# Fitting an antibody Fv to a four-helix bundle

A tyrosine sits among glutamates, lysines and arginines on the helical surface of the target, a four-helix bundle protein from Prevotellaceae.

Target: MNDFYYKKLDAYKIAKEFTIYVYSLIRKFPPFEQYALCDQLRRATVSVPSNIAEGMGRMAIKERVHFLEISYASMTEALCQLDISESLGYITLEELQNAEEISDRLGRVMSGLRKSLNDKLNINQG

Starting Fv: VH: EVQLVQSGAEVKKPGSSVKVSCKASGGNFELYAINWVRQAPGQGLEWMGGIIAISGSTNYAQKFQGRVTITADESTSTAYMELSSLRSEDTAVYFCARSEQFNSSDFEIWGQGTMVTVSS VL: QSVLTQPPSASGTPGLRVTISCSGSSSNIGRSYVNWYQHLPGTAPKLLIHSNNQRPSGVPDRFSGSKSGTSASLAISGLQSEDEADYYCAARDRSIKSNVFGGGTKLTVL

Folding the sequences together gives this model.
């Protein structure tokens, strides 16, 4: 029942948008990167929505915050790999900037969610 | 084949609101952005804002921030643009247009346009 | 006024070449693809050029686009009377996070 809940979260929806966009870029990478940079980028990118969903399936507020923080770190890792990809010429500067704009929206929403969860955690500890 | 079909012409009084619809044919409505562009008589094209249905994310031109609301209904494959507090200078043809990327300005598919006239 | 600056009008002779300029800044043309539209009054705009210099299917190869620094140009070779229209450049501006159009250029074919 609670699995369906994460699909209504803005953070999950934007993370899904990010993932789909990054996968569209990966399709253009050279074949020799498939088990190197592409593999790392796919893992980091998919981890963003996956950790949001995993966290929202947890009952403990501390665990929800933990998975949200892992998701944020995965987003940062993916952005780092995309920045390297632009420097290597695998994607254009415009494509990198588009990914950065999606991640900026996602980061703001994830930060708001993390604050809301931490507020609940402080109340429950009290 | 993808087509965008807009609602019919409207005549409105100053201070009221208008809501224009844009129905997409073809699949994958949720994966595309719908943008709204207007042209007042004797004026150029002006981007108003857009929405991407998969995330529900919206982006509005600063000029229209606070007066424009763009929404999408995936079940009917329809986007809507509502402009409030209408003035005579809002008289224009309003177009919807589709892009593959939320933040791009390359619109290959356009609606037929909706004339909105604001007069007392 | 318009974030992107175009001459308000241009004219050309049938069979010859005309260019239409579009001037922007580092926050728009300098960092984003430029797109070009042809607009005949009473119709929807038509995408002529996307991604600086790419033609959509069905656009004749006599239309071409280029970009250098913060400026872009649309060129029409072999000019025809049906090319008489309004032409707009468009780009994303990354600083104001908006799509922007140029003011438009009315092309007259003489």
């Amino acid at each position: 029942m609670n699995d369906f809940y994460y699909k209504k979260l803005d953070a999950y929806k934007i993370a899904k948008e990010f993932t789909i966009y990054v996968y569209s870029l990966i399709r253009k990478f050279p074949p020799f990167e498939q088990y190197a940079l592409c593999d790392q980028l796919r893992r980091a990118t998919v981890s963003v929505p996956s950790n949001i969903a995993e966290g929202m399936g947890r009952m403990a507020i501390k665990e929800r915050v933990h998975f949200l923080e892992i998701s944020y770190a995965s987003m940062t890792e993916a952005l780092c790999q995309l920045d390297i990809s632009e420097s290597l010429g695998y994607i254009t500067l415009e494509e990198l900037q588009n990914a950065e704009e999606i991640s900026d929206r996602l980061g703001r929403v994830m930060s708001g969610l993390r604050k809301s969860l931490n507020d609940k955690l402080n109340i429950n500890q009290g | 084949e993808v087509q965008l079909v807009q609602s019919g012409a409207e005549v409105k009084k100053p201070g009221s609101s208008v809501k224009v619809s844009c129905k997409a044919s073809g699949g994958n409505f949720e994966l595309y952005a719908i943008n709204w562009v207007r042209q007042a008589p004797g004026q150029g094209l002006e981007w108003m804002g857009g929405i991407i249905a998969i995330s529900g994310s919206t982006n509005y031109a600063q000029k229209f921030q606070g007066r424009v609301t763009i929404t999408a209904d995936e079940s009917t494959s329809t986007a809507y643009m509502e402009l409030s507090s209408l003035r005579s200078e809002d008289t224009a043809v309003y177009f919807c247009a589709r892009s593959e990327q939320f933040n791009s300005s390359d619109f290959e598919i356009w609606g037929q346009g909706t004339m909105v006239t604001v007069s007392s | 006024q318009s974030v992107l600056t175009q001459p308000p009008s241009a004219s050309g002779t049938p069979g010859l070449r005309v260019t239409i300029s579009c001037s922007g800044s580092s926050s728009n043309i300098g960092r984003s693809y430029v797109n070009w539209y042809q607009h005949l009054p009473g119709t929807a705009p038509k995408l002529l050029i996307h991604s600086n210099n790419q033609r959509p299917s069905g656009v004749p190869d006599r239309f071409s686009g280029s970009k250098s620094g913060t400026s872009a140009s649309l060129a029409i070779s072999g000019l025809q009377s049906e090319d008489e229209a309004d032409y707009y450049c468009a780009a994303r501006d990354r600083s104001i996070k908006s799509n922007v159009f140029g003011g438009g250029t009315k092309l007259t074919v003489l």

Every structure and binding outcome here is an in silico prediction, not a measurement. Numbering is sequential along each chain. Each mutant is built on, and compared with, the best design so far, the incumbent. The first incumbent is the starting Fv, which has no reliable placement on the target.

## Heavy Thr52 and Leu102, light Glu92

Changing heavy isoleucine 52 to threonine, heavy phenylalanine 102 to leucine and light arginine 92 to glutamate is predicted to be deleterious. The edits span CDR-H2, CDR-H3 and CDR-L3, but without a settled pose no contact explains the loss.

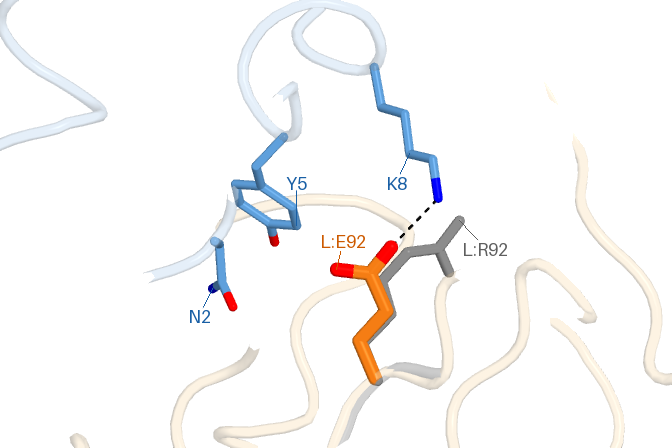
Light arginine 92 (gray) to glutamate (orange) with target Asn2, Tyr5 and Lys8 (blue), the old binder overlaid on the new pose. These views use one predicted model apiece and draw its polar contacts as dashes; the description keeps to bonds found in a majority of the models.

## Heavy Leu52 and Phe54, light Lys31

With heavy isoleucine 52 to leucine, heavy isoleucine 54 to phenylalanine and light arginine 31 to lysine, the mutant ranks lower. CDR-H2 keeps its hydrophobicity, CDR-L1 keeps its charge, and placement stays uncertain.

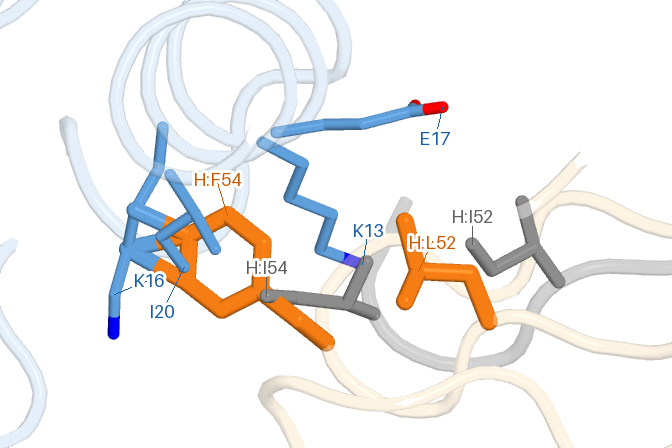
Heavy isoleucine 54 to phenylalanine and isoleucine 52 to leucine, with target Lys13, Lys16, Glu17 and Ile20.

## Light Leu33 and Tyr92

Light tyrosine 33 to leucine with light arginine 92 to tyrosine is expected to reduce affinity. CDR-L1 loses a ring and CDR-L3 trades a charge for one, without producing a credible interface.

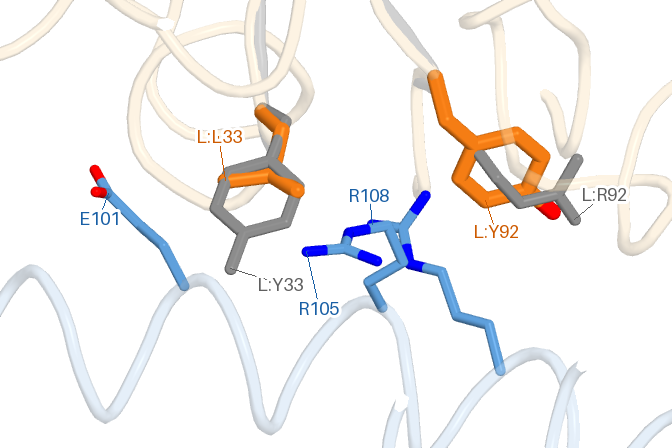
Light tyrosine 33 to leucine and arginine 92 to tyrosine, overlaid on the new pose with target Glu101, Arg105 and Arg108.

## Heavy Asp103 and Pro105, light Ser56

After heavy asparagine 103 to aspartate, heavy serine 105 to proline and light proline 56 to serine, predicted binding is reduced. CDR-H3 may stiffen and CDR-L2 loosen, but the complex remains ill defined.

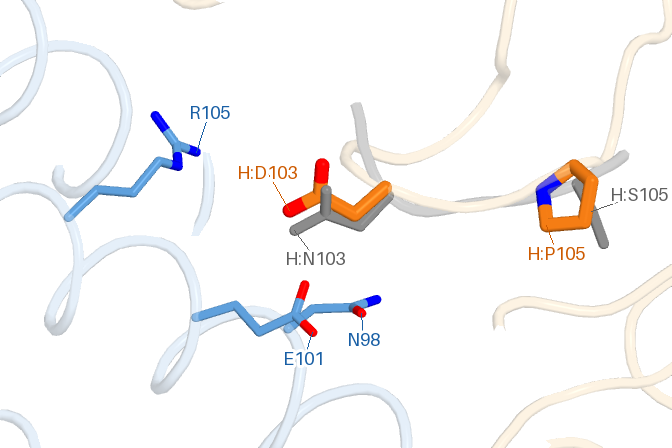
Heavy asparagine 103 to aspartate and serine 105 to proline, with target Asn98, Glu101 and Arg105.

## Heavy Trp102, light Ala32

Heavy phenylalanine 102 to tryptophan plus light serine 32 to alanine ranks lower. Enlarging the CDR-H3 ring while removing a CDR-L1 hydroxyl yields no dependable contacts.

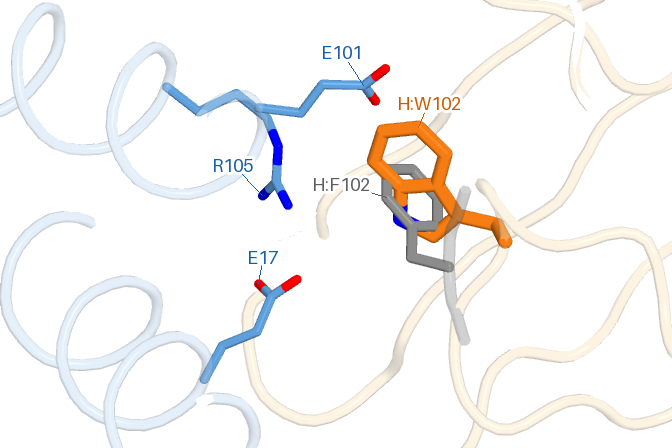
Heavy phenylalanine 102 to tryptophan, with target Glu17, Glu101 and Arg105.

## Heavy Glu57

Heavy serine 57 to glutamate gives a mutant predicted to bind more weakly. It adds length and charge in CDR-H2, and the doubtful pose cannot show which matters.

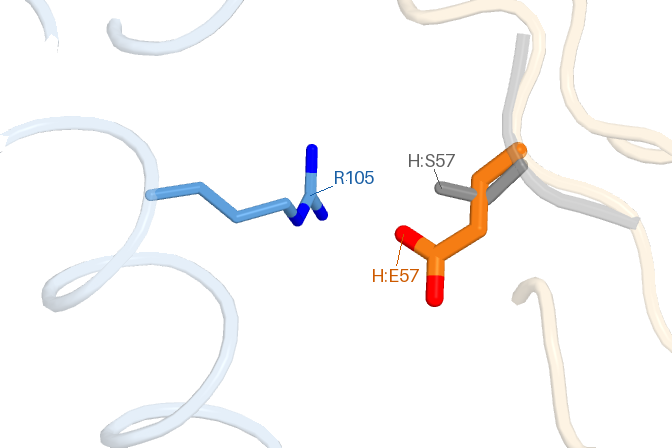
Heavy serine 57 to glutamate, overlaid on the new pose with target Arg105.

## Heavy Thr52, Asp100 and Lys101

In the heavy chain, isoleucine 52 to threonine, glutamate 100 to aspartate and glutamine 101 to lysine are together predicted to be deleterious. CDR-H2 becomes more polar and CDR-H3 gains a positive charge, with the orientation still unresolved.

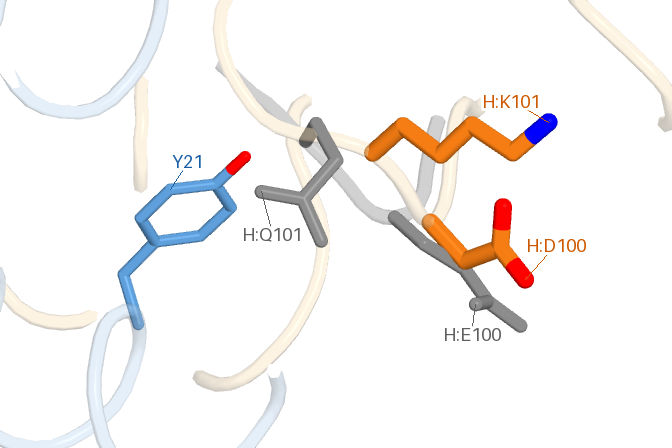
Heavy glutamine 101 to lysine and glutamate 100 to aspartate, with target Tyr21.

## Heavy Thr52, Thr57 and Pro102

The heavy edits isoleucine 52 to threonine, serine 57 to threonine and phenylalanine 102 to proline are expected to reduce affinity. CDR-H3 gives up an aromatic surface, though no trustworthy contacts tie that to the result.

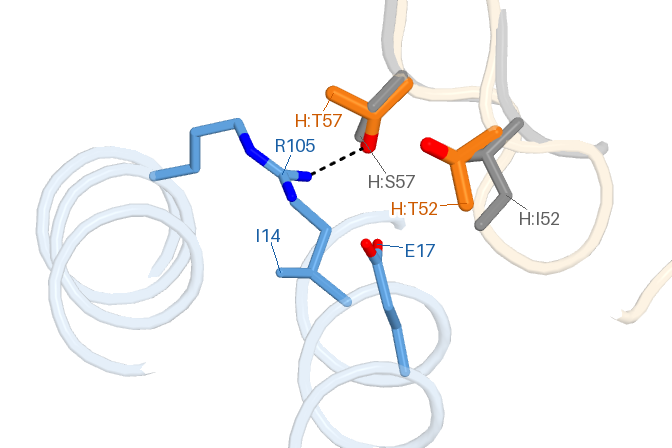
Heavy serine 57 and isoleucine 52, each to threonine, with target Ile14, Glu17 and Arg105.

## Light Glu94

Light arginine 94 to glutamate ranks lower. This reverses a CDR-L3 charge and leaves the binding mode undetermined.

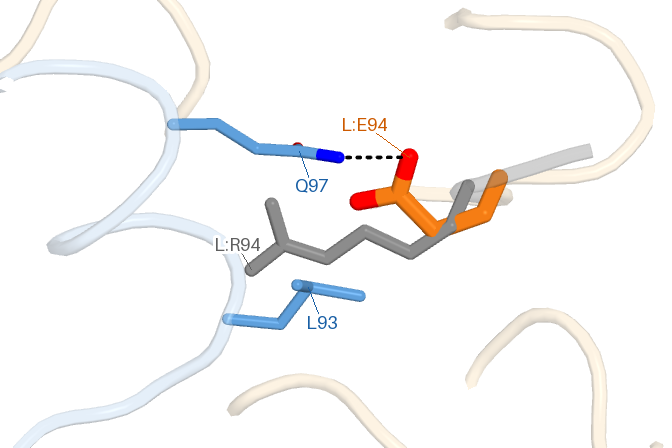
Light arginine 94 to glutamate, overlaid on the new pose with target Leu93 and Gln97.

## Light His94

With light arginine 94 to histidine, predicted binding is reduced. The pose is again unreliable, but two isolated losses here suggest that arginine's charge or reach is useful.

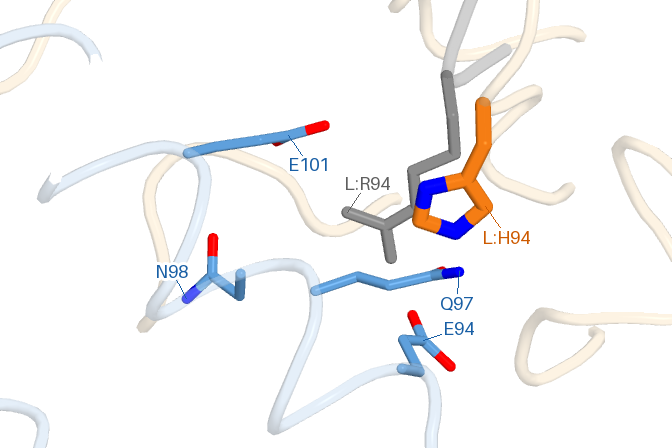
Light arginine 94 to histidine, with target Glu94, Gln97, Asn98 and Glu101.

## Heavy Tyr106, light Asp33 and Thr98

Combining heavy aspartate 106 to tyrosine, light tyrosine 33 to aspartate and light serine 98 to threonine is predicted to be deleterious. CDR-H3 and CDR-L1 effectively swap an acid and a ring, with no firm pose to interpret. The starting Fv remains the incumbent.

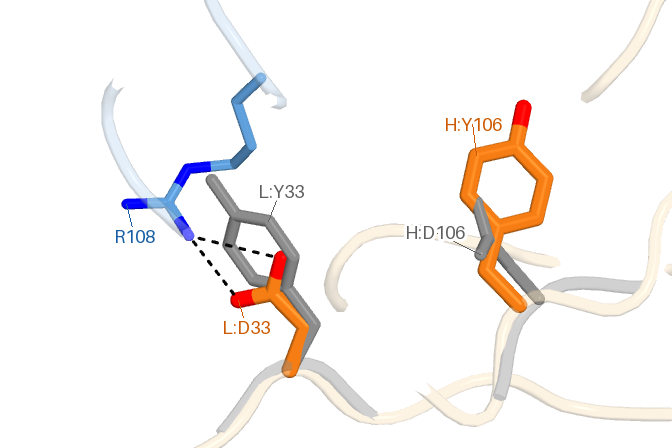
Light tyrosine 33 to aspartate and heavy aspartate 106 to tyrosine, overlaid on the new pose with target Arg108.

## Heavy Val53 and Leu101, light Asp33

Combining heavy alanine 53 to valine, heavy glutamine 101 to leucine and light tyrosine 33 to aspartate is expected to enhance affinity greatly. This mutant becomes the incumbent, and its interface is defined.

Heavy Leu101 in CDR-H3 lies against target Glu17 and Ile20, where a hydrocarbon side chain plausibly suits the isoleucine and the glutamate's methylenes. Heavy Val53 in CDR-H2 makes no persistent contact. Light Asp33 rests against target Glu94 and forms a backbone hydrogen bond with it, although this brings two negative charges close. The leucine is a tempting explanation, especially as light Asp33 also appears in the preceding, lower-ranked mutant, but no edit is isolated.

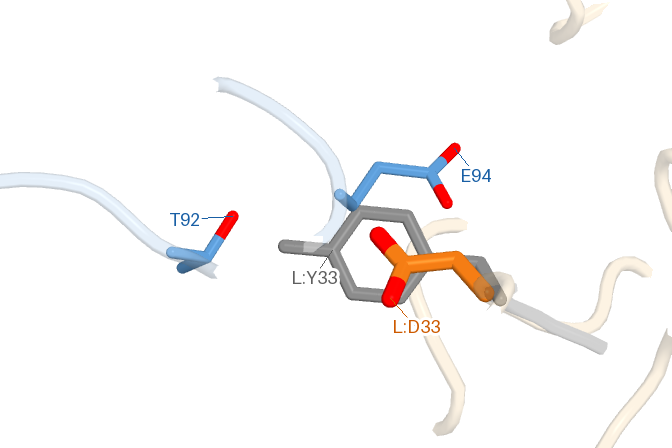
Light tyrosine 33 to aspartate, with target Thr92 and Glu94.

## Heavy Tyr106

Heavy aspartate 106 to tyrosine, now alone, is predicted to be beneficial and is kept. Neither side chain steadily touches the target, so the effect looks indirect. Neighboring heavy Ser105 gains hydrogen bonds to target Glu94 and Asn98, while heavy Phe102 leaves target Tyr21 and light Arg31 loses a hydrogen bond to target Gln97.

Removing a negative charge may let CDR-H3 settle against this acidic helix. The same edit belongs to an earlier losing combination, so its value probably depends on context.

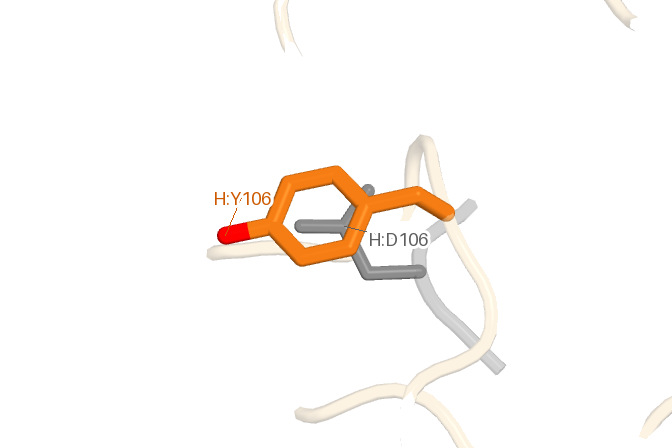
Heavy aspartate 106 to tyrosine, with no target residue near enough to draw.

## Heavy Asn57, Leu102 and Asn105

With the heavy edits serine 57 to asparagine, phenylalanine 102 to leucine and serine 105 to asparagine, the mutant is predicted to bind far more weakly, and the incumbent stands.

Heavy Asn57 still touches target Arg105 but lacks the serine's hydrogen bond. Heavy Asn105 keeps the bond to target Asn98 and drops that to Glu94. Heavy Leu102 meets target Tyr21 whereas the phenylalanine meets Ser24, and heavy Leu31 comes away from target Ile20. The longer amides may fit poorly where short hydroxyls bond well, though the three effects cannot be separated.

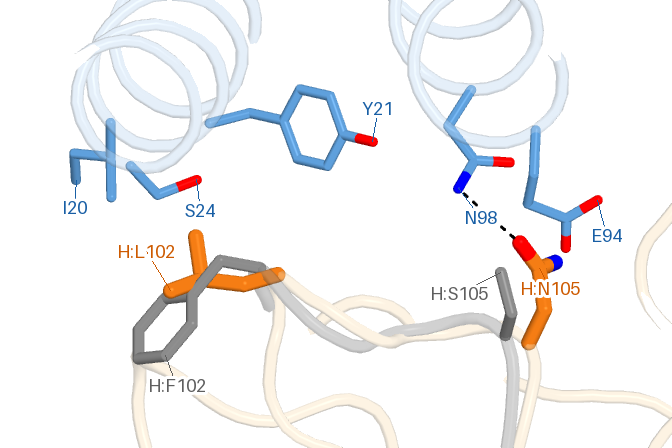
Heavy phenylalanine 102 to leucine and serine 105 to asparagine, with target Ile20, Tyr21, Ser24, Glu94 and Asn98.

## Heavy Ser33 and Pro104

After heavy alanine 33 to serine and heavy serine 104 to proline, predicted binding is improved, and both edits join the incumbent. Heavy Ser104 only grazes target Asn98, whereas the proline nestles against both Asn98 and Tyr21. Proline rings pair well with aromatics, and this one may also steady CDR-H3.

Heavy position 33, in CDR-H1, has no lasting target contact either way, but an indirect contribution remains possible. The gain comes despite lost packing between heavy Leu31 and target Ile20, and between light Arg92 and target Glu101.

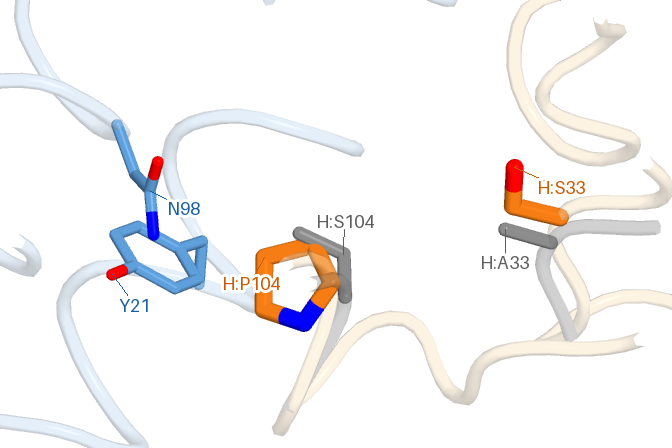
Heavy serine 104 to proline and alanine 33 to serine, with target Tyr21 and Asn98.

## Heavy Asn52 and Phe55

Heavy isoleucine 52 to asparagine with heavy serine 55 to phenylalanine ranks far lower and is not kept. In the incumbent, heavy Ile52 leans on target Glu17, while heavy Ser55 hydrogen-bonds to that glutamate and tucks against target Lys13 and Ile14. Heavy Phe55 cannot make that bond and lies instead along target Lys16, Glu17 and Ile20.

Heavy Asn52 now hydrogen-bonds to target Glu17, as does heavy Ser57, which gives up its bond to target Arg105. Heavy Ile54 loses target Lys16 and Glu17. New packing of heavy Phe102 on target Tyr21 and light Lys97 on target Glu101 does not compensate. The bulky ring probably displaces CDR-H2, although the asparagine may share responsibility.

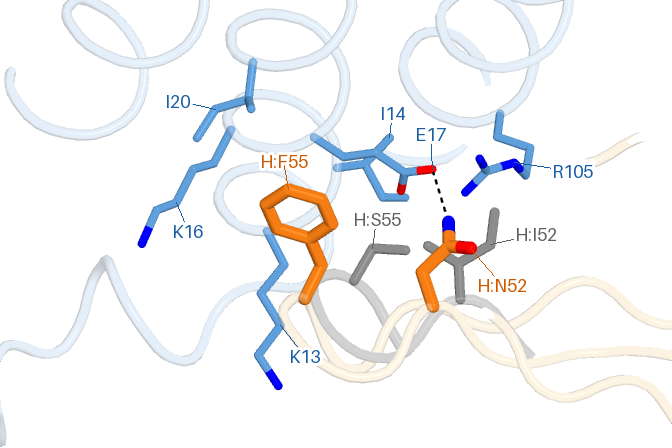
Heavy serine 55 to phenylalanine and isoleucine 52 to asparagine, with target Lys13, Ile14, Lys16, Glu17, Ile20 and Arg105.

## The final design and what the target wants

The best design carries heavy Ser33, Val53, Leu101, Pro104 and Tyr106 with light Asp33. It has a confidently modelled interface and is predicted to bind far more tightly than the start.

Final Fv: VH: EVQLVQSGAEVKKPGSSVKVSCKASGGNFELYSINWVRQAPGQGLEWMGGIIVISGSTNYAQKFQGRVTITADESTSTAYMELSSLRSEDTAVYFCARSELFNPSYFEIWGQGTMVTVSS VL: QSVLTQPPSASGTPGLRVTISCSGSSSNIGRSDVNWYQHLPGTAPKLLIHSNNQRPSGVPDRFSGSKSGTSASLAISGLQSEDEADYYCAARDRSIKSNVFGGGTKLTVL

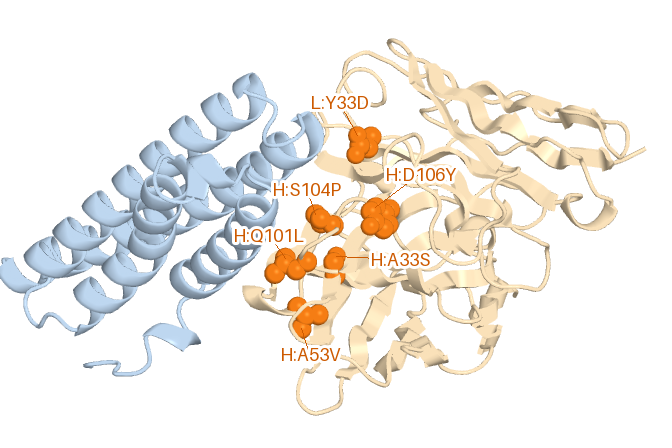
The final complex, target pale blue and binder pale orange, with side chains that differ from the start as orange spheres.

The predictions favor a nonpolar CDR-H3 center, with heavy Leu101, Phe102 and Pro104 covering the patch around target Ile20, Tyr21 and Ser24. Beside it they favor small hydroxyls: heavy Ser55 for target Glu17, heavy Ser57 for target Arg105, and heavy Ser105 for target Glu94 and Asn98. Heavy Ile52 and Ile54 add aliphatic packing around target Glu17.

Further out, the favored design mostly pairs opposite charges. Heavy Glu30 bridges to target Lys16, light Arg92 to target Glu101, light Arg94 to target Glu94 and Glu101, and light Lys97 to target Asp104. Light Arg31 and Asp33 add backbone hydrogen bonds with target Gln97 and Glu94, respectively.

The predictions argue against replacing light Arg94 or having an acid at heavy 57 or 106. Less certainly, because those edits come in groups, they also disfavor enlarging heavy Ser55 or Ser105 and replacing heavy Ile52 or Phe102.